Biochemist: Which surface does the binder cover on this target, an ASCH domain-containing protein from the Parcubacteria group?

The target sequence is: MEKHFLKIRQRDKFVFDAIKNGGKTIETRAGSVLYNKIEPGDILVFVCGKEKLEKKVVKATHFKSADDMLKYYDYKKIQPFSDSLEEAKKLYDSFTNYKERLKEFGILAFELE

The starting minibinder, 93 residues long, is: NILDKILEKVVKDYDDKFIKRLMKDTLKLAKKYGVPKSVVKKVKKAFEAEGAEDILPQQVYEIAKTILKDEGVNPKVKNMVLKEIVAYIAKNQ

Predicted structure:
Amino acid sequence: MEKHFLKIRQRDKFVFDAIKNGGKTIETRAGSVLYNKIEPGDILVFVCGKEKLEKKVVKATHFKSADDMLKYYDYKKIQPFSDSLEEAKKLYDSFTNYKERLKEFGILAFELE
Amino acid sequence: NILDKILEKVVKDYDDKFIKRLMKDTLKLAKKYGVPKSVVKKVKKAFEAEGAEDILPQQVYEIAKTILKDEGVNPKVKNMVLKEIVAYIAKNQ
Repeated sequence: MEKHFLKIRQRDKFVFDAIKNGGKTIETRAGSVLYNKIEPGDILVFVCGKEKLEKKVVKATHFKSADDMLKYYDYKKIQPFSDSLEEAKKLYDSFTNYKERLKEFGILAFELE
Repeated sequence: NILDKILEKVVKDYDDKFIKRLMKDTLKLAKKYGVPKSVVKKVKKAFEAEGAEDILPQQVYEIAKTILKDEGVNPKVKNMVLKEIVAYIAKNQ
């Protein structure tokens, strides 16, 4: 069991709150060296400003693309705050350098409990 | 691990200027303690893959820890570098 710190920017507090309230049960990150060693049984420590919350990783799955991941999961489990699959896809395009990073690293999906 | 426990107590939200400075000084520390240039290069590339506004000081530590371990850096050298990173973060709390 390892603990991993994951930042959620304060401007994205609605994402942090969705994890906290159980609506967002799947966390996603580009599969860089920072995230690709996270395994089932590990603890994710989400940090938003001065707030923290811990979630246990139940399953970790690597996808070549966000599109492949969104074919596999109900997008509401990843982005409960999005109103459609199209909005969910657009949100990934809005993250800084995320399109280029996903092309290089793919995307990791962590199922949380 | 005592270093991990110290980092768990860090609660300050650091700005991207601090993260960029921490990344730069981490590379200097690695060189100072004799980490091979090829491994320092890998740490630098891993830092460049992340946005400074998107990561915590604990994650800068984690990148360094992971790469130094994976590249088989002498455990004593690795531990000295990691200790200095934690001290750097704690000093700026």

Structural biologist: It covers the target's strand residues F5, K7 and V47, a loop running from S32 to K37, and a helix bearing R101 and F105. Hydrophobic patches lie among positive charges. Every structure and every verdict on binding here is computed rather than measured. Each mutant is made from, and compared with, the best so far, which we call the working design.

Biochemist: Following E8P+E53F, how does the binder compare with the start?

Structural biologist: It is predicted to bind far worse. Binder E8, in helix 1, rests against target F5 and makes a backbone hydrogen bond to target K52; proline keeps neither contact. At binder position 53, phenylalanine retains the backbone hydrogen bond to target K7 but loses the salt bridge to R9. Proline may distort the helix, though the two effects cannot be separated.

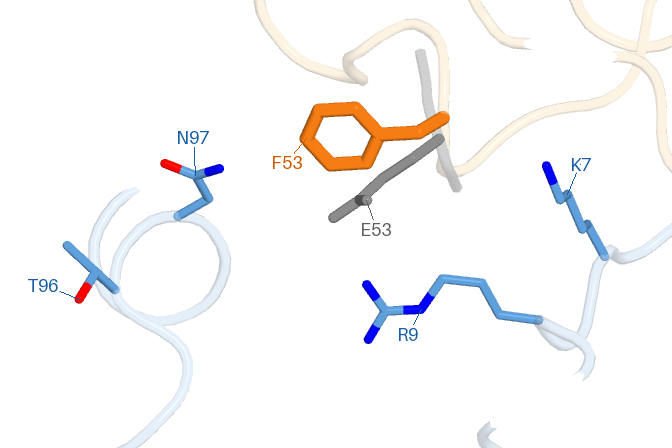
Binder mutation E53F near target K7, R9, T96 and N97, with the old side chain gray, the new one orange and target residues blue. Only one of the repeated predictions is pictured each time, with dashes for its possible hydrogen bonds; some don't hold up in repeat predictions, and the text doesn't count them.

Biochemist: What impact does E53N+L56D have on binding strength?

Structural biologist: Predicted strength falls sharply, and the mutant cannot be placed reliably on the target. Binder L56 normally reaches from a loop to lie against target F5, K7 and V47. Putting a short, charged aspartate on that largely nonpolar surface is probably costly, although E53N also removes the charge that pairs with target R9.

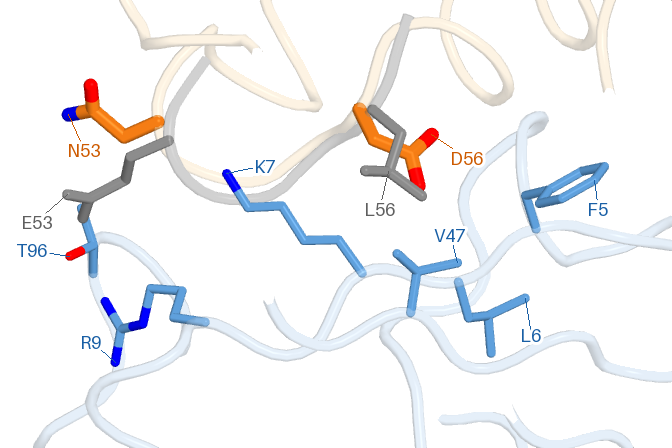
E53N+L56D laid onto the earlier design's pose, with target F5, K7, R9 and V47.

Biochemist: Could A49L give a tighter hold?

Structural biologist: Yes, the modelled hold is tighter. In binder helix 3, alanine touches target F105 and makes a backbone hydrogen bond to R101. Leucine keeps both and also leans on R101, plausibly covering more nonpolar surface. Contacts shift along binder helix 4 too: E62 replaces D70 as the salt-bridge partner of target K37. A49L enters the working design.

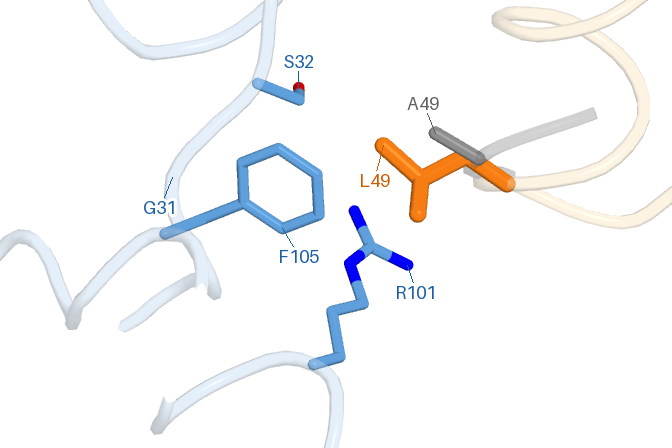
A49L beside target S32, R101 and F105.

Biochemist: Does E50V+I67W make a better or a worse binder?

Structural biologist: A much worse one, by prediction. Binder E50 hydrogen-bonds to target S32, lies against L34 and pairs with R101. Valine, short and nonpolar, only grazes R101. The new tryptophan gains contact with target V33, while binder L49 loses target F105. I suspect the missing glutamate interactions, but the bulky tryptophan may contribute.

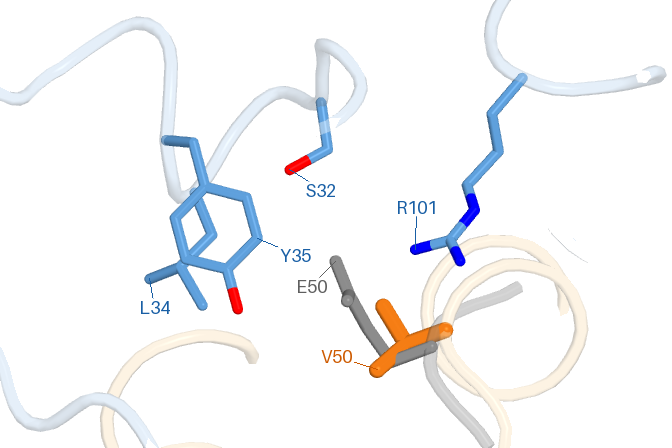
E50V with target S32, L34, Y35 and R101.

Biochemist: Would L7F+Q58F bind more weakly or more strongly?

Structural biologist: Far more weakly, the prediction says. Binder L7 just brushes target F5, and its replacement finds no lasting contact. Binder F58 meets F5 as the glutamine does, but binder E8 and Q59 both lose their packing against that ring. The added aromatics may crowd an already occupied site.

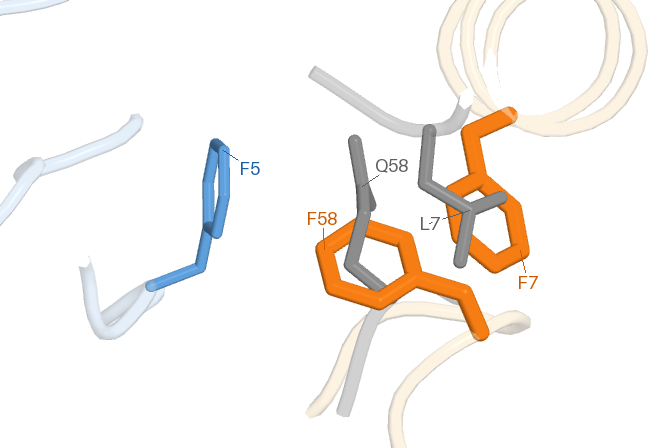
L7F+Q58F around target F5.

Biochemist: How does A46I compare with the working design?

Structural biologist: Its computed binding is far worse. Alanine, in binder helix 3, scarcely reaches target V33, whereas isoleucine presses on target F105. New polar contacts appear elsewhere, but binder L49 stops packing against target R101, and binder Q58 and Q59 against target F5. The larger, branched side chain seems to shift the binder, so gaining contacts can come at a net cost.

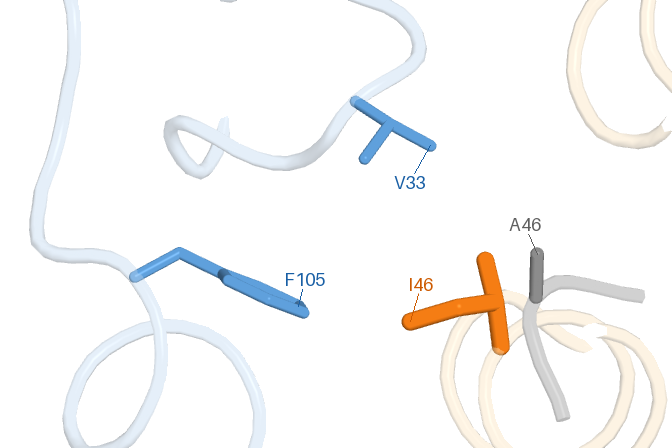
A46I with target V33 and F105.

Biochemist: What does D13E+L56T do to binding strength?

Structural biologist: It lowers the predicted strength greatly. Binder loop residue D13 hydrogen-bonds to target Q10 and touches G49; the longer glutamate instead forms a salt bridge with target K50. Threonine at binder position 56 keeps target K7 but loses F5 and V47. New charge pairs, including binder D16 with target K7, apparently cannot offset these losses.

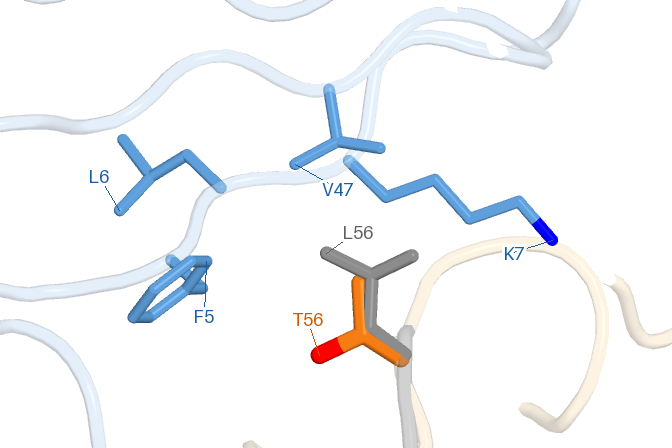
L56T against target F5, L6, K7 and V47.

Biochemist: Could E50H+E53R tighten the hold?

Structural biologist: No, a looser hold is expected. Histidine keeps the hydrogen bond to target S32 and nestles against L34 and Y35, but gives up the R101 salt bridge. Arginine puts a positive charge near target R9 and R11, both paired with binder E53 in the working design. Repulsion and lost attraction could each matter.

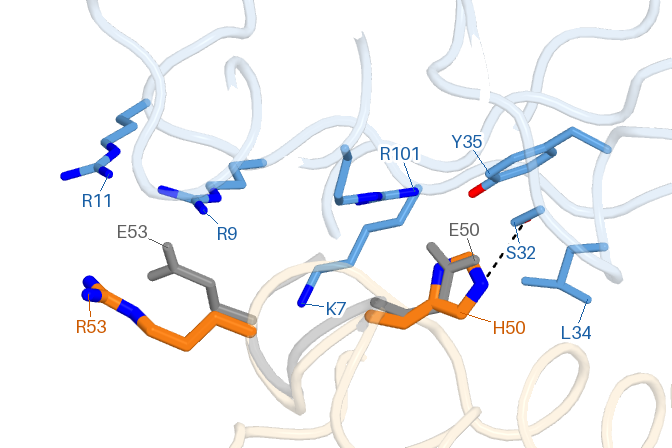
E50H+E53R among target R9, R11, S32, L34, Y35 and R101.

Biochemist: Is D13L+D54Y a better binder or a worse one?

Structural biologist: Worse, as modelled. Leucine stays against target G49 but cannot hydrogen-bond to Q10 through its side chain. At binder loop position 54, tyrosine trades the salt bridge with target R9 for hydrogen bonds and packing with R9 and T96. The aspartates may simply suit this polar, basic edge better.

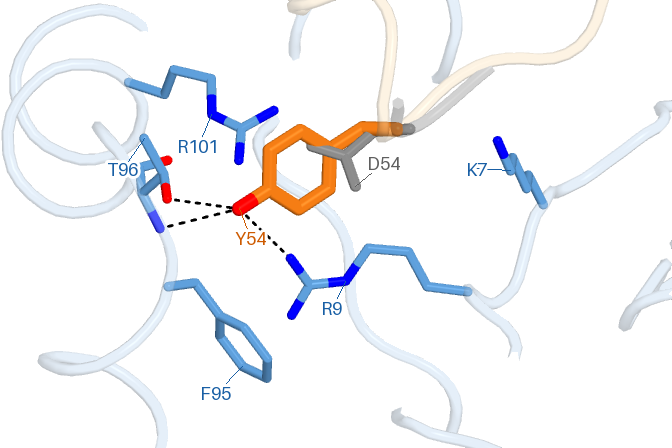
D54Y near target K7, R9, F95 and T96.

Biochemist: Would E53Q alone be weaker or stronger?

Structural biologist: Probably neither; the predictions are roughly equal. Glutamine loses the salt bridges to target R9 and R11 while preserving the backbone hydrogen bond to K7. Those bridges seem to add little, perhaps because water competes for the charges. The working design keeps E53.

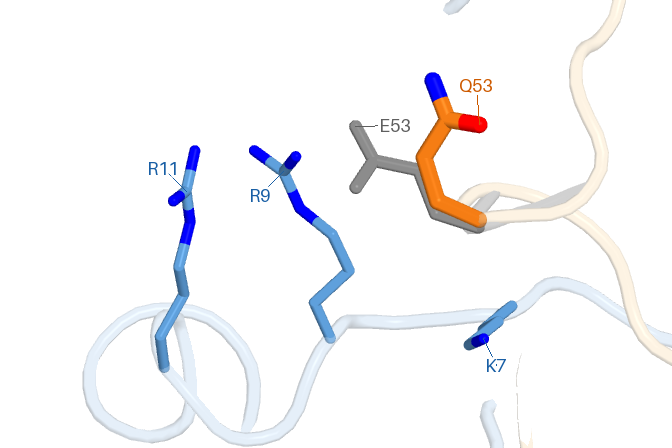
E53Q with target K7, R9 and R11.

Biochemist: And how does E53S compare?

Structural biologist: It is predicted to bind comparably, and is not carried forward. Even small serine keeps the bond to target K7, without the packing against R9 or either salt bridge. This suggests that the main chain does the work here, and that the earlier double mutants suffer from more than losing this negative charge.

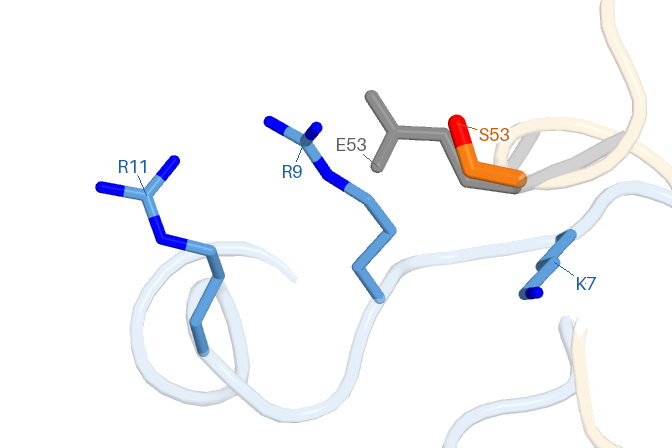
E53S with target K7, R9 and R11.

Biochemist: What is the impact of N1S+E62A?

Structural biologist: Predicted binding strength increases, and both mutations join the working design. Binder residue 1 has no stable target contact either way. In helix 4, E62 lies against target L34 and pairs with K37, while alanine only skims L34. Binder D70 regains K37 and binder E8 packs against target K3, although binder E53 loses its salt bridges. Removing E62 may free K37 for a better-placed partner, but neither mutation appears alone.

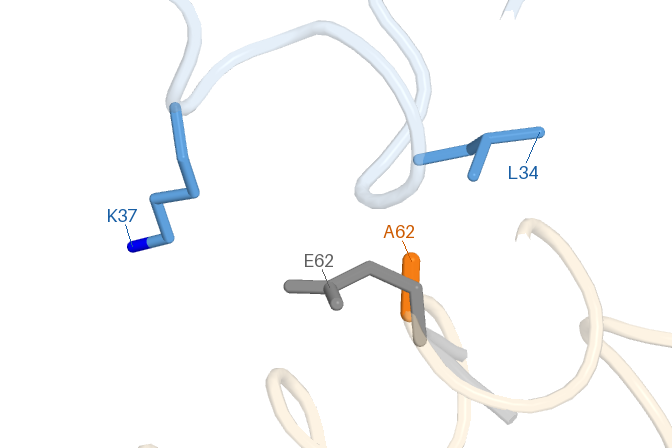
E62A beside target L34 and K37.

Biochemist: Could I67L strengthen the grip?

Structural biologist: No, the computed grip stays similar, so I67 remains. Both side chains reach from binder helix 4 to target V33. Being equally large and nonpolar, they probably cover the valine about equally well despite their different branching.

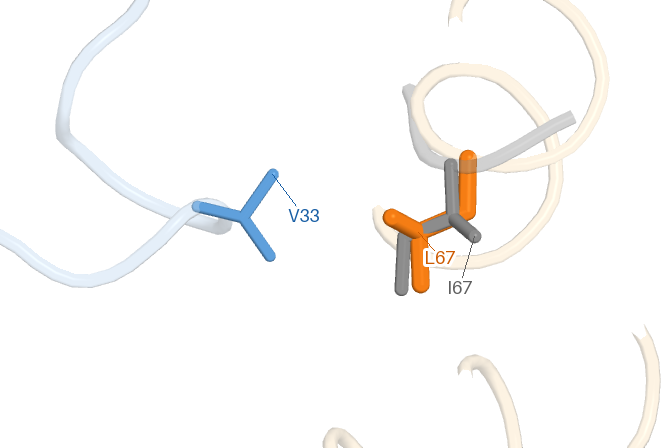
I67L next to target V33.

Biochemist: Does K83A make the binder better or worse?

Structural biologist: Neither; it stays comparable in the predictions and is not adopted. This position in binder helix 5 makes no persistent target contact as lysine or alanine. Elsewhere, binder I63 picks up target V33 and binder T66 loses its packing against target K37, with no evident net effect.

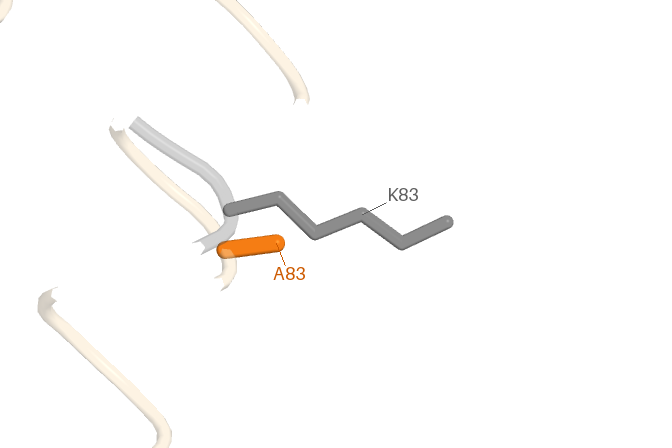
K83A, with no target residue close enough to be drawn.

Biochemist: Would E50K+L56E bind more weakly or more strongly?

Structural biologist: Much more weakly by prediction, with no trustworthy bound arrangement to inspect. Judging from the old contacts, lysine would bring a positive charge toward target R101 and might disturb the S32 hydrogen bond. Glutamate would put a charge where leucine covers target F5 and V47. Either could be damaging.

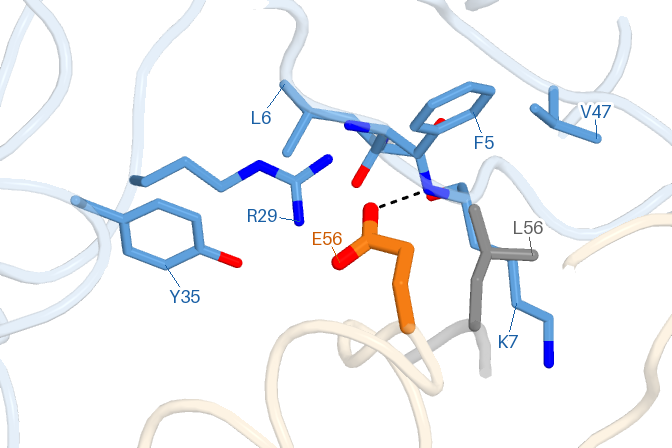
L56E with target F5, K7, Y35 and V47.

Biochemist: Following L7W+L49A, how does binding compare?

Structural biologist: It is modelled as far worse. Returning to alanine removes leucine's packing against target R101, undoing an earlier gain. Tryptophan loses the faint contact with target F5, and neighbouring binder E8 loses its interactions with target K3 and K52. The large ring may unsettle helix 1, though its share of the loss is uncertain.

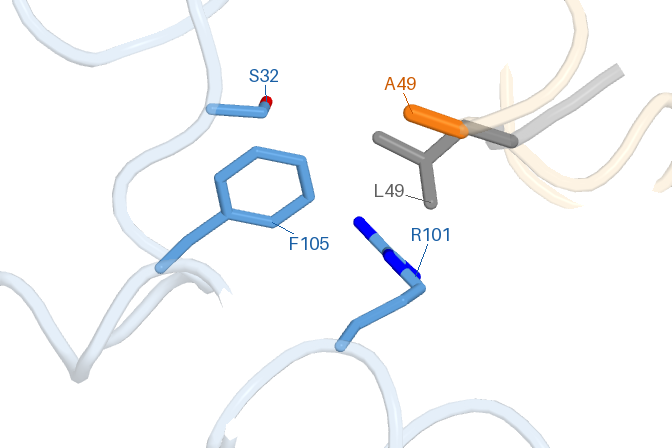
L49A beside target S32, R101 and F105.

Biochemist: How does D70N affect binding strength?

Structural biologist: The expected strength decreases. Aspartate in binder helix 4 forms a salt bridge with target K37; asparagine, similar in size but neutral, offers only a hydrogen bond. This single mutation suggests that the charge itself matters here, unlike at binder position 53.

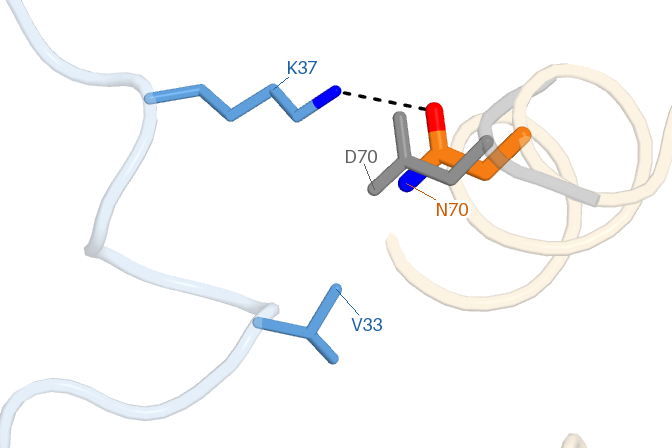
D70N near target V33 and K37.

Biochemist: Which design is best overall?

Structural biologist: The one carrying N1S+A49L+E62A. It is predicted to bind far better than the start, with a confidently modelled interface.

Its sequence is: SILDKILEKVVKDYDDKFIKRLMKDTLKLAKKYGVPKSVVKKVKKAFELEGAEDILPQQVYAIAKTILKDEGVNPKVKNMVLKEIVAYIAKNQ

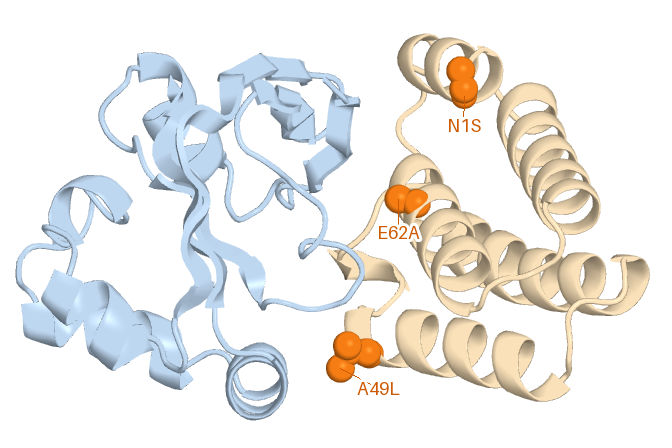
The whole final complex, with the target pale blue, the binder pale orange and the side chains of N1S+A49L+E62A as orange spheres.

Biochemist: So what does this target want from a binder?

Structural biologist: The predictions favor fitted hydrophobic contacts: binder L56 on target F5 and V47, binder L49 on target R101 and F105, binder I63 on target L34, and isoleucine or leucine at binder position 67 on target V33.

Around these, they favor well-placed polar groups, most clearly a negative charge at binder position 70 facing target K37. The best design also keeps binder E8 at target K3, F5 and K52, binder D13 at target Q10, binder E50 at target S32, and binder D54 at target R9, although support for these comes from paired mutations. Binder Q59 hydrogen-bonds to target Y35 and the F5 backbone, but is never varied. Binder position 53 accepts glutamine or serine, and alanine at 62 is favored alongside N1S.

They argue against charged or small polar residues at binder position 56, losing the glutamate at 50, and isoleucine at 46. With less certainty, they also discourage proline at 8, aromatics at 7 or 58, and positive charges facing the target's arginines.